User: A phenylalanine on a target loop sits among several side chains of this nanobody. What surrounds it?

The target, a TNase-like domain-containing protein from Gemmatimonadetes: MRWGRFGSAGDPVRPVTSAGIARPRPAARRSGIAGAVLVTALAVVRCSESTPPPPPPPPVMPSGDCVLSFVIDGDSVRCADGREIRLLSIDTPEMAQEPWGARARDELLRVAPVSTALRVEYDAVRVDTFDRDLAYLFLPGGDMLNEHMVASGYALAFVIPPNRRYADRIEAAEAAAEAEGRGLWGEWGFTCRPVDFRQGRC

The starting nanobody: QLQLVESGGGLVQAGGSMRLSCAASRNVILYLTGWHRQAPGKQRELVAKIYDENIYYADSVKGRFTISRDNTKNTVYLQMNSLKVEDTAVYYCAAALNALIDAYWGQGTQVTVSS

Computed backbone of the complex, before any changes:
């Protein structure tokens, strides 16, 4: 079992850590302050009062099951109630990464056909900046769809703090899938990893 | 590090039109991109987003606003037609990689719709 493999494998996207810390501060117009500015960049980005008020609390999210209405790609789905859900802790090839993206989407659809009722479980951060729900989805038999996609070899583990509730399980599933050559592991489908594809490195 | 720069804001009469542009410092074809706005005294809200074939509009702007993206110019546009006083806000461009929670933000551009 490989603990932390994907998460520790130095997923380049994570290093951006992203920036993923918070909604941008109301546009500190760093813009004007060249030069002098190291201090200004630290202190002044601040004080200019050109920034909007602190970001509002996250929207209150629906808590019912996701009745699957559409599979967007291997890590994104739409529910009948209009929620768009991004599966936490996994990353699948982009649909533009032919044929791998479509294969990942097809595996998700195979195990969770349209109209399947999926139990939704949120983690620490429940909604992203573009109003996607960030969640773990559970099949009627109790299996986690997120984990299944990794275990079958159609997704990589991709844990983004603070959403770490199932990191160990998902990373272990990745290690097993890789070791056994399951899914895309056995077909060179992760030679160009999704994070690298998005950054133009392959 | 992705940088986003908005332009095109200003003063416009109700019923008028305006186009906002958001120039990105790199290709954003694989990003969720879109526009938020914050009116005086209100919370920031998503106005429109575009990723691949998926486009979303807030109910308050459907039929009046059009989001588009020119990937050859690394630019996201918001065409705003039939503007109302209620559309007065600071408009922010945002972009996030599909797998990430948080977005890169522009500095914002003021749109003021006068009656």
């Amino acid at each position: 079992m490989r603990w932390g493999r994907f998460g520790s494998a130095g997923d380049p996207v994570r290093p951006v850590t992203s920036a993923g810390i918070a909604r941008p501060r109301p546009a500190a117009r760093r813009s004007g302050i060249a030069g002098a500015v190291l201090v200004t960049a630290l202190a002044v980005v601040r004080c200019s009062e050109s920034t909007p008020p602190p970001p509002p609390p996250p929207p209150v999210m629906p808590s019912g099951d996701c009745v699957l209405s559409f599979v967007i790609d291997g890590d994104s789905v739409r529910c009948a109630d209009g929620r768009e859900i991004r599966l936490l802790s996994i990353d699948t090839p982009e649909m533009a990464q032919e044929p791998w993206g479509a294969r990942a989407r097809d595996e998700l659809l195979r195990v969770a056909p349209v109209s399947t009722a999926l139990r939704v479980e949120y983690d620490a951060v429940r909604v992203d900046t573009f109003d996607r729900d960030l969640a773990y989805l559970f099949l009627p038999g109790g299996d986690m769809l997120n984990e299944h996609m990794v275990a079958s070899g159609y997704a990589l583990a991709f844990v983004i703090p603070p959403n770490r509730r199932y990191a160990d399980r998902i990373e272990a599933a990745e290690a097993a899938a890789e070791a056994e050559g399951r899914g895309l592991w056995g077909e060179w489908g992760f030679t160009c990893r999704p994070v690298d594809f998005r950054q133009g490195r392959c | 590090q992705l940088q986003l720069v908005e332009s095109g804001g200003g003063l416009v009469q109700a019923g008028g039109s305006m186009r906002l542009s958001c120039a990105a410092s790199r290709n954003v074809i694989l990003y969720l991109t879109g526009w938020h706005r914050q009116a005086p005294g209100k919370q920031r809200e998503l106005v429109a987003k575009i990723y691949d074939e998926n486009i979303y509009y807030a109910d308050s702007v459907k039929g009046r606003f059009t989001i588009s993206r020119d990937n050859t110019k690394n630019t996201v546009y918001l065409q705003m037609n039939s503007l109302k006083v209620e559309d007065t806000a600071v408009y922010y461009c945002a972009a996030a990689l599909n797998a990430l929670i948080d977005a890169y933000w522009g500095q914002g551009t003021q749109v003021t719709v006068s009656s």

Expert: That is target F130, touched by binder L32, H36, L46, K49, A94 and A96. Numbering is sequential along each chain, not an antibody scheme. Every structure and outcome here is computed, not measured.

User: What would you expect from L100N in the binder?

Expert: Expect roughly unchanged binding, so the start remains the running best. In CDR3, leucine rests against target I160, while asparagine only grazes I160 and R132, suggesting this packing matters little.

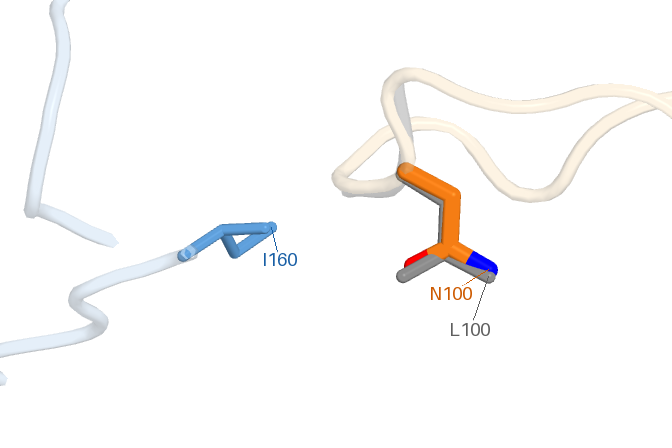
L100N near target I160, with the old side chain gray, the new one orange and the target blue. Throughout, dashed lines are the polar contacts of just the one model drawn; the text goes by what most predictions agree on, which may be fewer bonds.

User: True or false: K49Y with D102V would favor binding.

Expert: False; predicted binding is far worse. Binder K49 in CDR2 forms a salt bridge with target E84 and a hydrogen bond to the F130 backbone, while binder D102 touches target I21. The mutant has no reliable pose, so blaming the lost charge is only an inference.

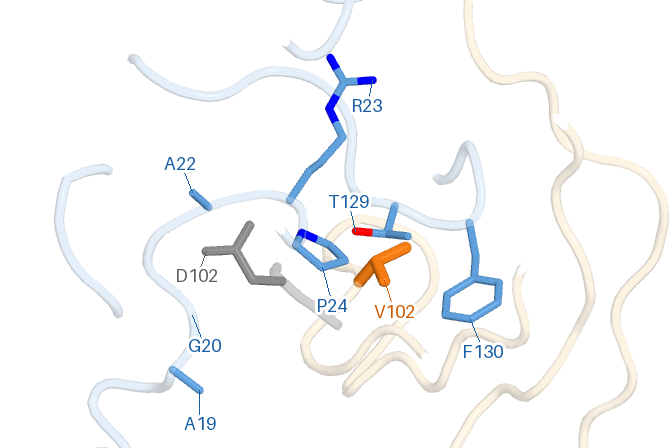
D102V laid onto the earlier pose, near target R23, T129 and F130.

User: Claim: the G34N, I101R mutant beats the running best. Agree or disagree?

Expert: Disagree; it is predicted to bind far worse. Binder G34 skims target F130, and binder I101 lies against target V125, D128 and L134. Crowding or a buried charge could be responsible, but the mutant cannot be placed with confidence.

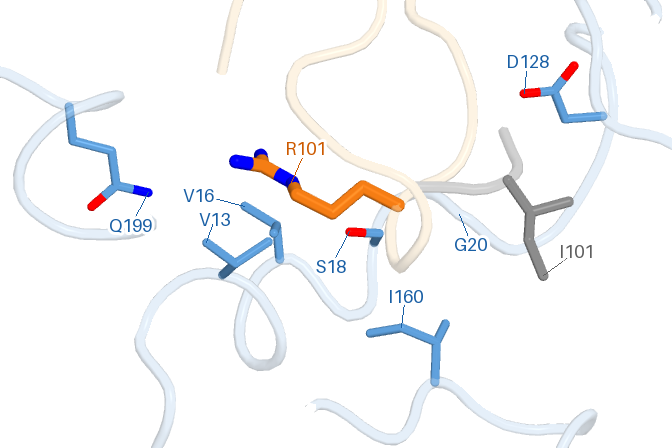
I101R laid onto the earlier pose, near target D128 and I160.

User: Does A99S make this a better binder?

Expert: No, it is predicted to be no different. Both small side chains sit against target F158 from CDR3, and the added hydroxyl finds no hydrogen-bond partner on the target.

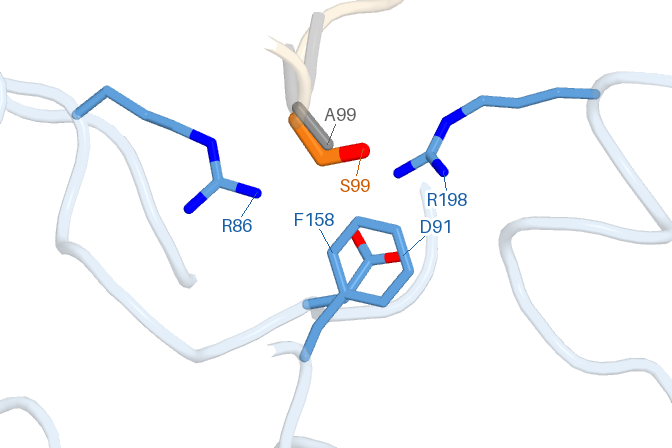
A99S with target R86, D91, F158 and R198.

User: What would you expect from L100T with I101W?

Expert: Expect about the same binding. Threonine keeps the contact with target I160 and adds a backbone hydrogen bond to R132. Tryptophan reaches further, to target I160 and N163, but this position's hydrogen bonds to T129 disappear. Gains and losses may cancel.

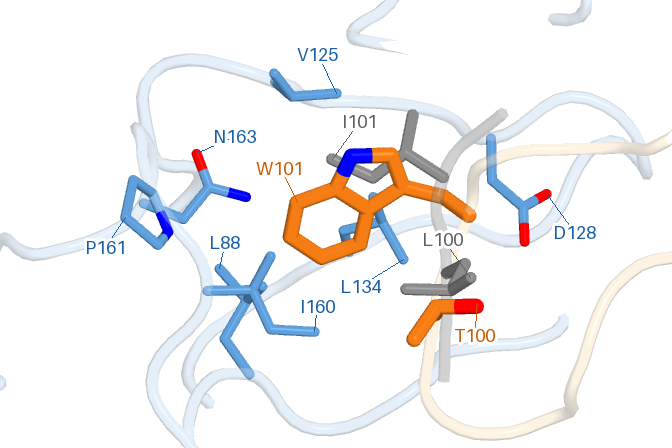
I101W and L100T with target V125, L134, I160 and N163.

User: True or false: L32Q with I101L would favor binding.

Expert: False; modelled binding is essentially unaffected. Glutamine in CDR1 still meets target F130 and adds R132. Leucine touches only target I160, giving up isoleucine's packing and its bonds to T129. The contacts don't explain why this costs so little.

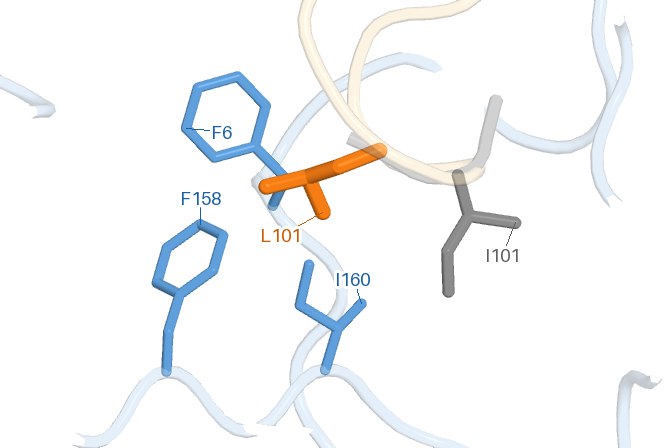
I101L with target F6, F158 and I160.

User: Claim: the L32I, A103V mutant is a better binder. Agree or disagree?

Expert: Disagree; it is predicted to be about equal. Isoleucine covers target F130 as leucine does, and valine in CDR3 stays on target T129 while adding P15. The start is still the running best.

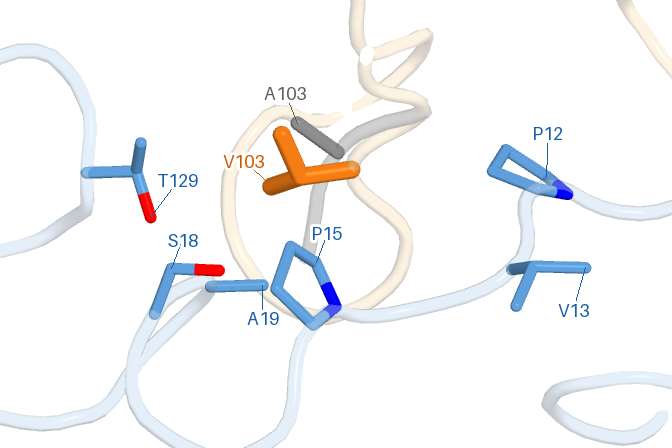
A103V with target P15 and T129.

User: Does T33F improve the binder?

Expert: No, the prediction hardly changes. Threonine and phenylalanine alike only brush target F130 from CDR1, so the ring apparently adds little to the interface.

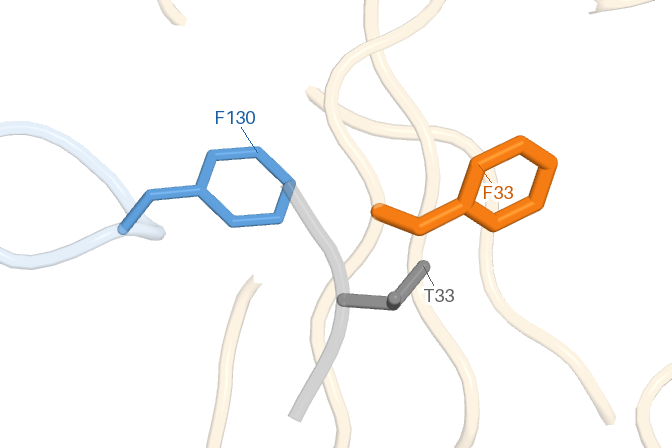
T33F beside target F130.

User: What would you expect from L32I with A96L?

Expert: Expect stronger binding, probably, and this mutant becomes the running best. Both positions keep target F130, with isoleucine extending to target R132 and leucine to D128. As the pose shifts, binder A103 gains a backbone hydrogen bond to target T129. Fuller hydrophobic packing around this loop plausibly helps, though neither substitution appears alone.

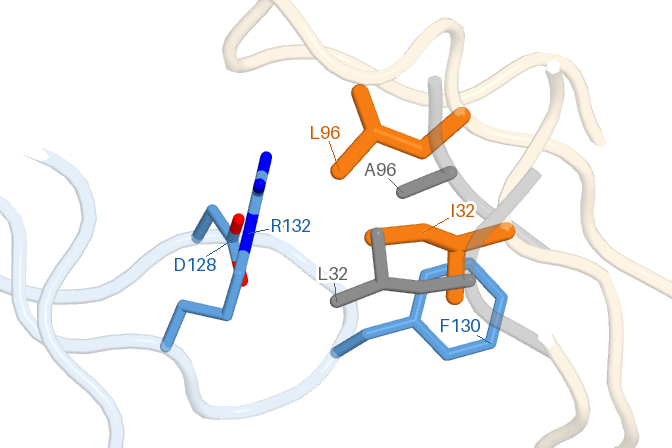
L32I and A96L with target D128, F130 and R132.

User: True or false: relative to the running best, L30G would favor binding.

Expert: True, as predicted, and it is carried forward. Leucine in CDR1 leans on target F197 and R198, whereas glycine scarcely reaches R198. Binder N98 now contacts target R198 and hydrogen-bonds to E94, although binder D52 also approaches that like-charged glutamate. Removing the side chain may let the loops settle better.

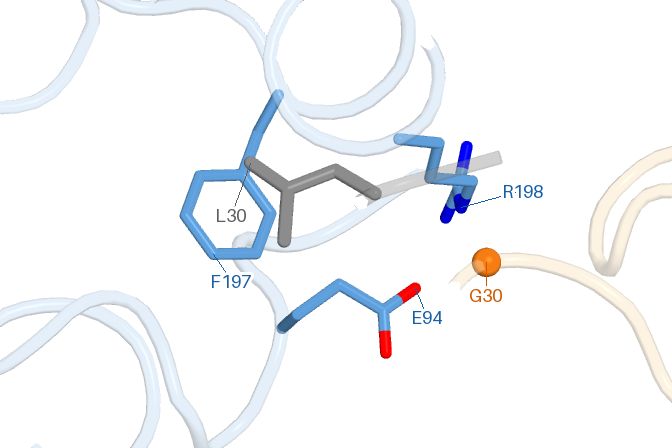
L30G with target E94, F197 and R198.

User: Claim: the A95Y, A103L mutant beats the running best. Agree or disagree?

Expert: Disagree; computed binding is far worse. Tyrosine, like alanine, hardly meets target F130. Leucine stays on target T129 but loses the backbone hydrogen bond, and binder N98 lets go of target E94 and R198. Extra bulk near the base of CDR3 may distort the loop.

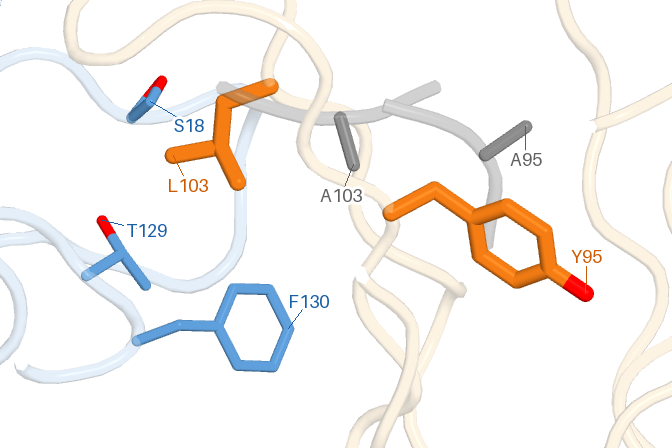
A103L and A95Y with target S18, T129 and F130.

User: Does A99T with I101P make a better binder?

Expert: No, a worse one by prediction. Threonine keeps target F158. Proline retains target V125 and the bonds to T129 but loses D128, L134 and I160. That thinner packing is a possible cause, though the substitutions are not separated.

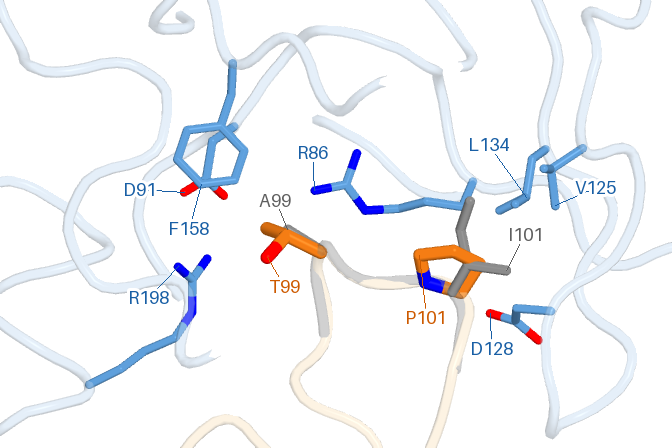
I101P and A99T with target V125, D128, L134 and F158.

User: What would you expect from A95V alone?

Expert: Expect weaker binding, likely. Either residue only skims target F130, so direct contacts don't explain it. The pose moves, perhaps because a larger side chain disturbs the footing of CDR3.

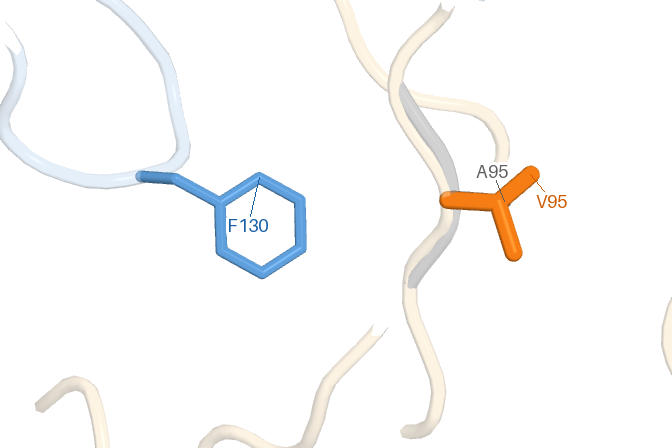
A95V beside target F130.

User: True or false: Y51N with A95F would favor binding.

Expert: False; the pair is predicted to weaken it. Binder Y51 in CDR2 hydrogen-bonds to target E94, while neither new residue holds a steady target contact. The shorter reach of asparagine, the bulk of phenylalanine or both could be responsible.

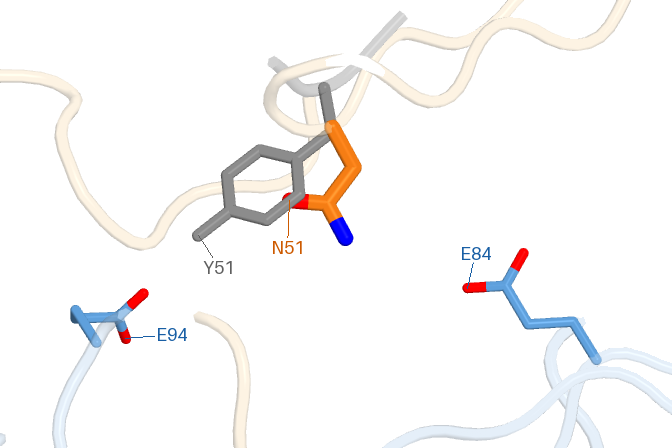
Y51N with target E84 and E94.

User: Claim: the T33S, A94Q mutant is a better binder. Agree or disagree?

Expert: Disagree; expected binding is far worse, and no dependable pose emerges. Binder A94 sits against target F130, which binder T33 only grazes. Glutamine may be too long and polar for that spot, but its effect is not isolated.

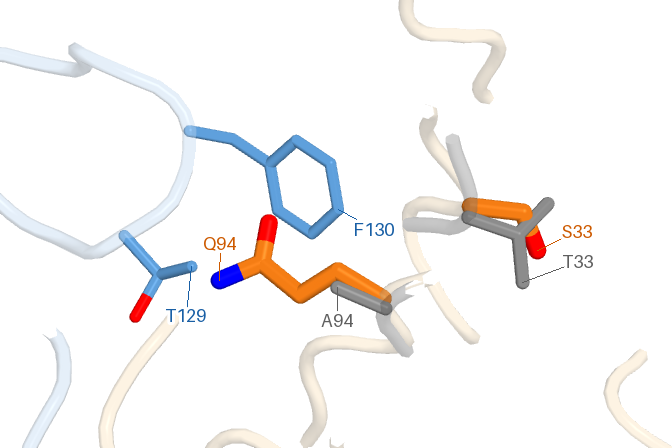
A94Q and T33S laid onto the earlier pose, near target T129 and F130.

User: Does A103V by itself improve the running best?

Expert: No, it is predicted to bind worse. Valine touches target T129 but loses the backbone hydrogen bond, and binder N98 parts from target E94 and R198. The same substitution is tolerated alongside L32I in the starting design, so its cost seems to depend on context, perhaps because that design has no such bond to lose.

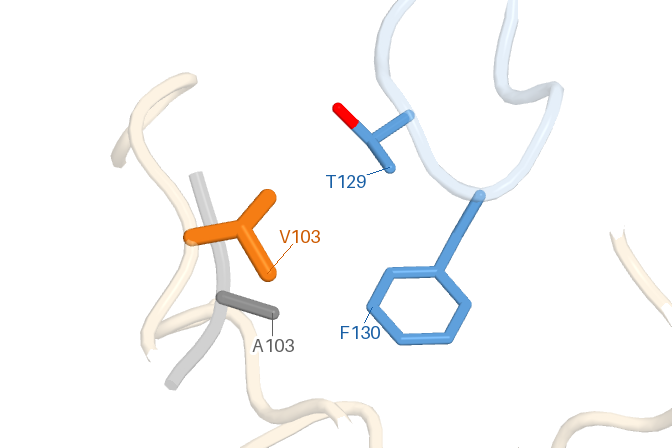
A103V with target T129 and F130.

User: What would you expect from G34W with I101L?

Expert: Expect much weaker binding, with no trustworthy pose to inspect. Binder G34 lies just beside target F130, and binder I101 spans target V125, D128, L134 and I160. Since I101L is tolerated in an earlier pairing, crowding by tryptophan is the likelier cause, though unproven.

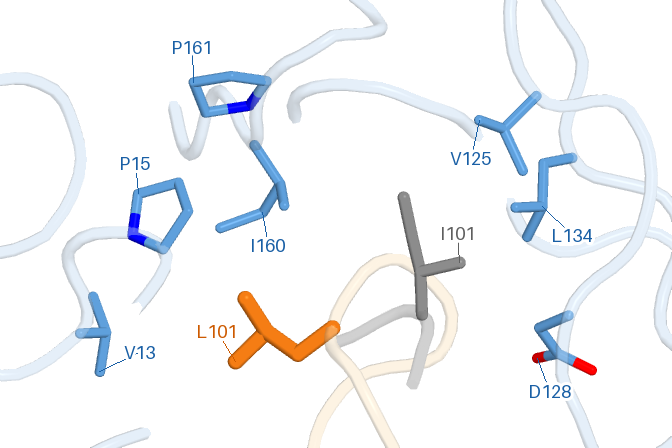
I101L laid onto the earlier pose, near target V125, D128, L134 and I160.

User: True or false: L97E with A99V would favor binding.

Expert: True in the predictions, and both CDR3 substitutions are kept. Glutamate preserves leucine's packing against target R198, adding a salt bridge to it and a hydrogen bond to Q199. Valine extends alanine's contact with target F158 to D91 and R198. Binder N98 loses hydrogen bonds to target E94 and R132 but gains one to R86. Charge pairing and fuller packing may both contribute.

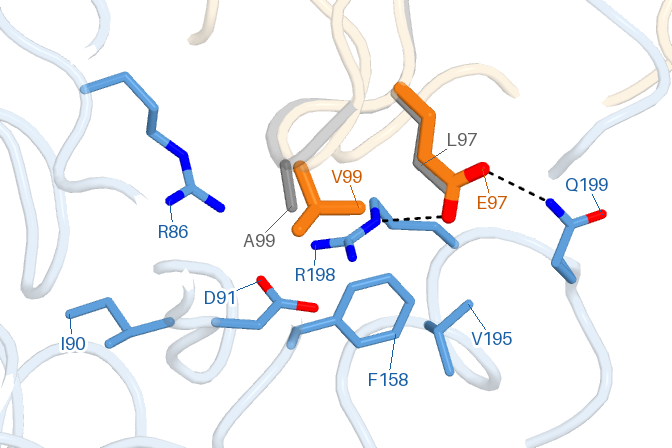
A99V and L97E with target D91, F158, R198 and Q199.

User: Which design ranks highest overall?

Expert: The one carrying L30G, L32I, A96L, L97E and A99V: QLQLVESGGGLVQAGGSMRLSCAASRNVIGYITGWHRQAPGKQRELVAKIYDENIYYADSVKGRFTISRDNTKNTVYLQMNSLKVEDTAVYYCAALENVLIDAYWGQGTQVTVSS

It is predicted to bind far better than the start, with a confidently modelled interface.

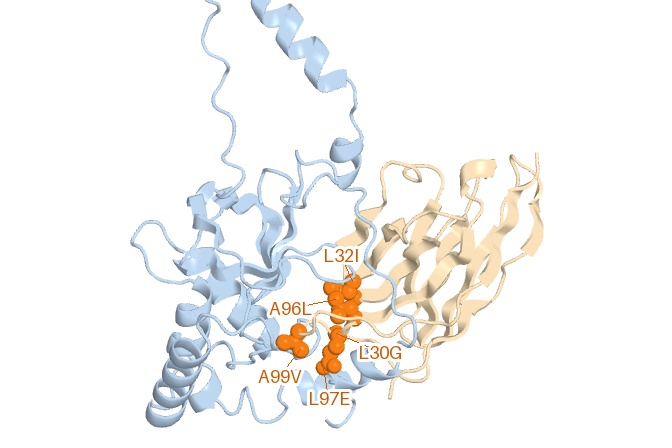
The final complex, with the target pale blue, the binder pale orange and side chains that differ from the start as orange spheres.

User: What does this target want from a binder?

Expert: The predictions favor hydrophobic side chains around target F130, here binder I32, L46, A94 and L96, and hydrogen bonds to target T129 from binder H36, I101 and A103. Near target R198, they favor glycine at binder position 30 and an acid at 97 together with valine at 99. Binder K49 and Y51 supply polar partners for target E84 and E94.

Binder position 100 looks tolerant, and 101 accepts other large hydrophobic residues in some pairings. Mutants that enlarge binder G34, A94 or A95, replace K49 or Y51, or put arginine or proline at 101 all rank lower, though most carry two substitutions. The predictions also favor keeping binder A103 small once its backbone bonds to target T129.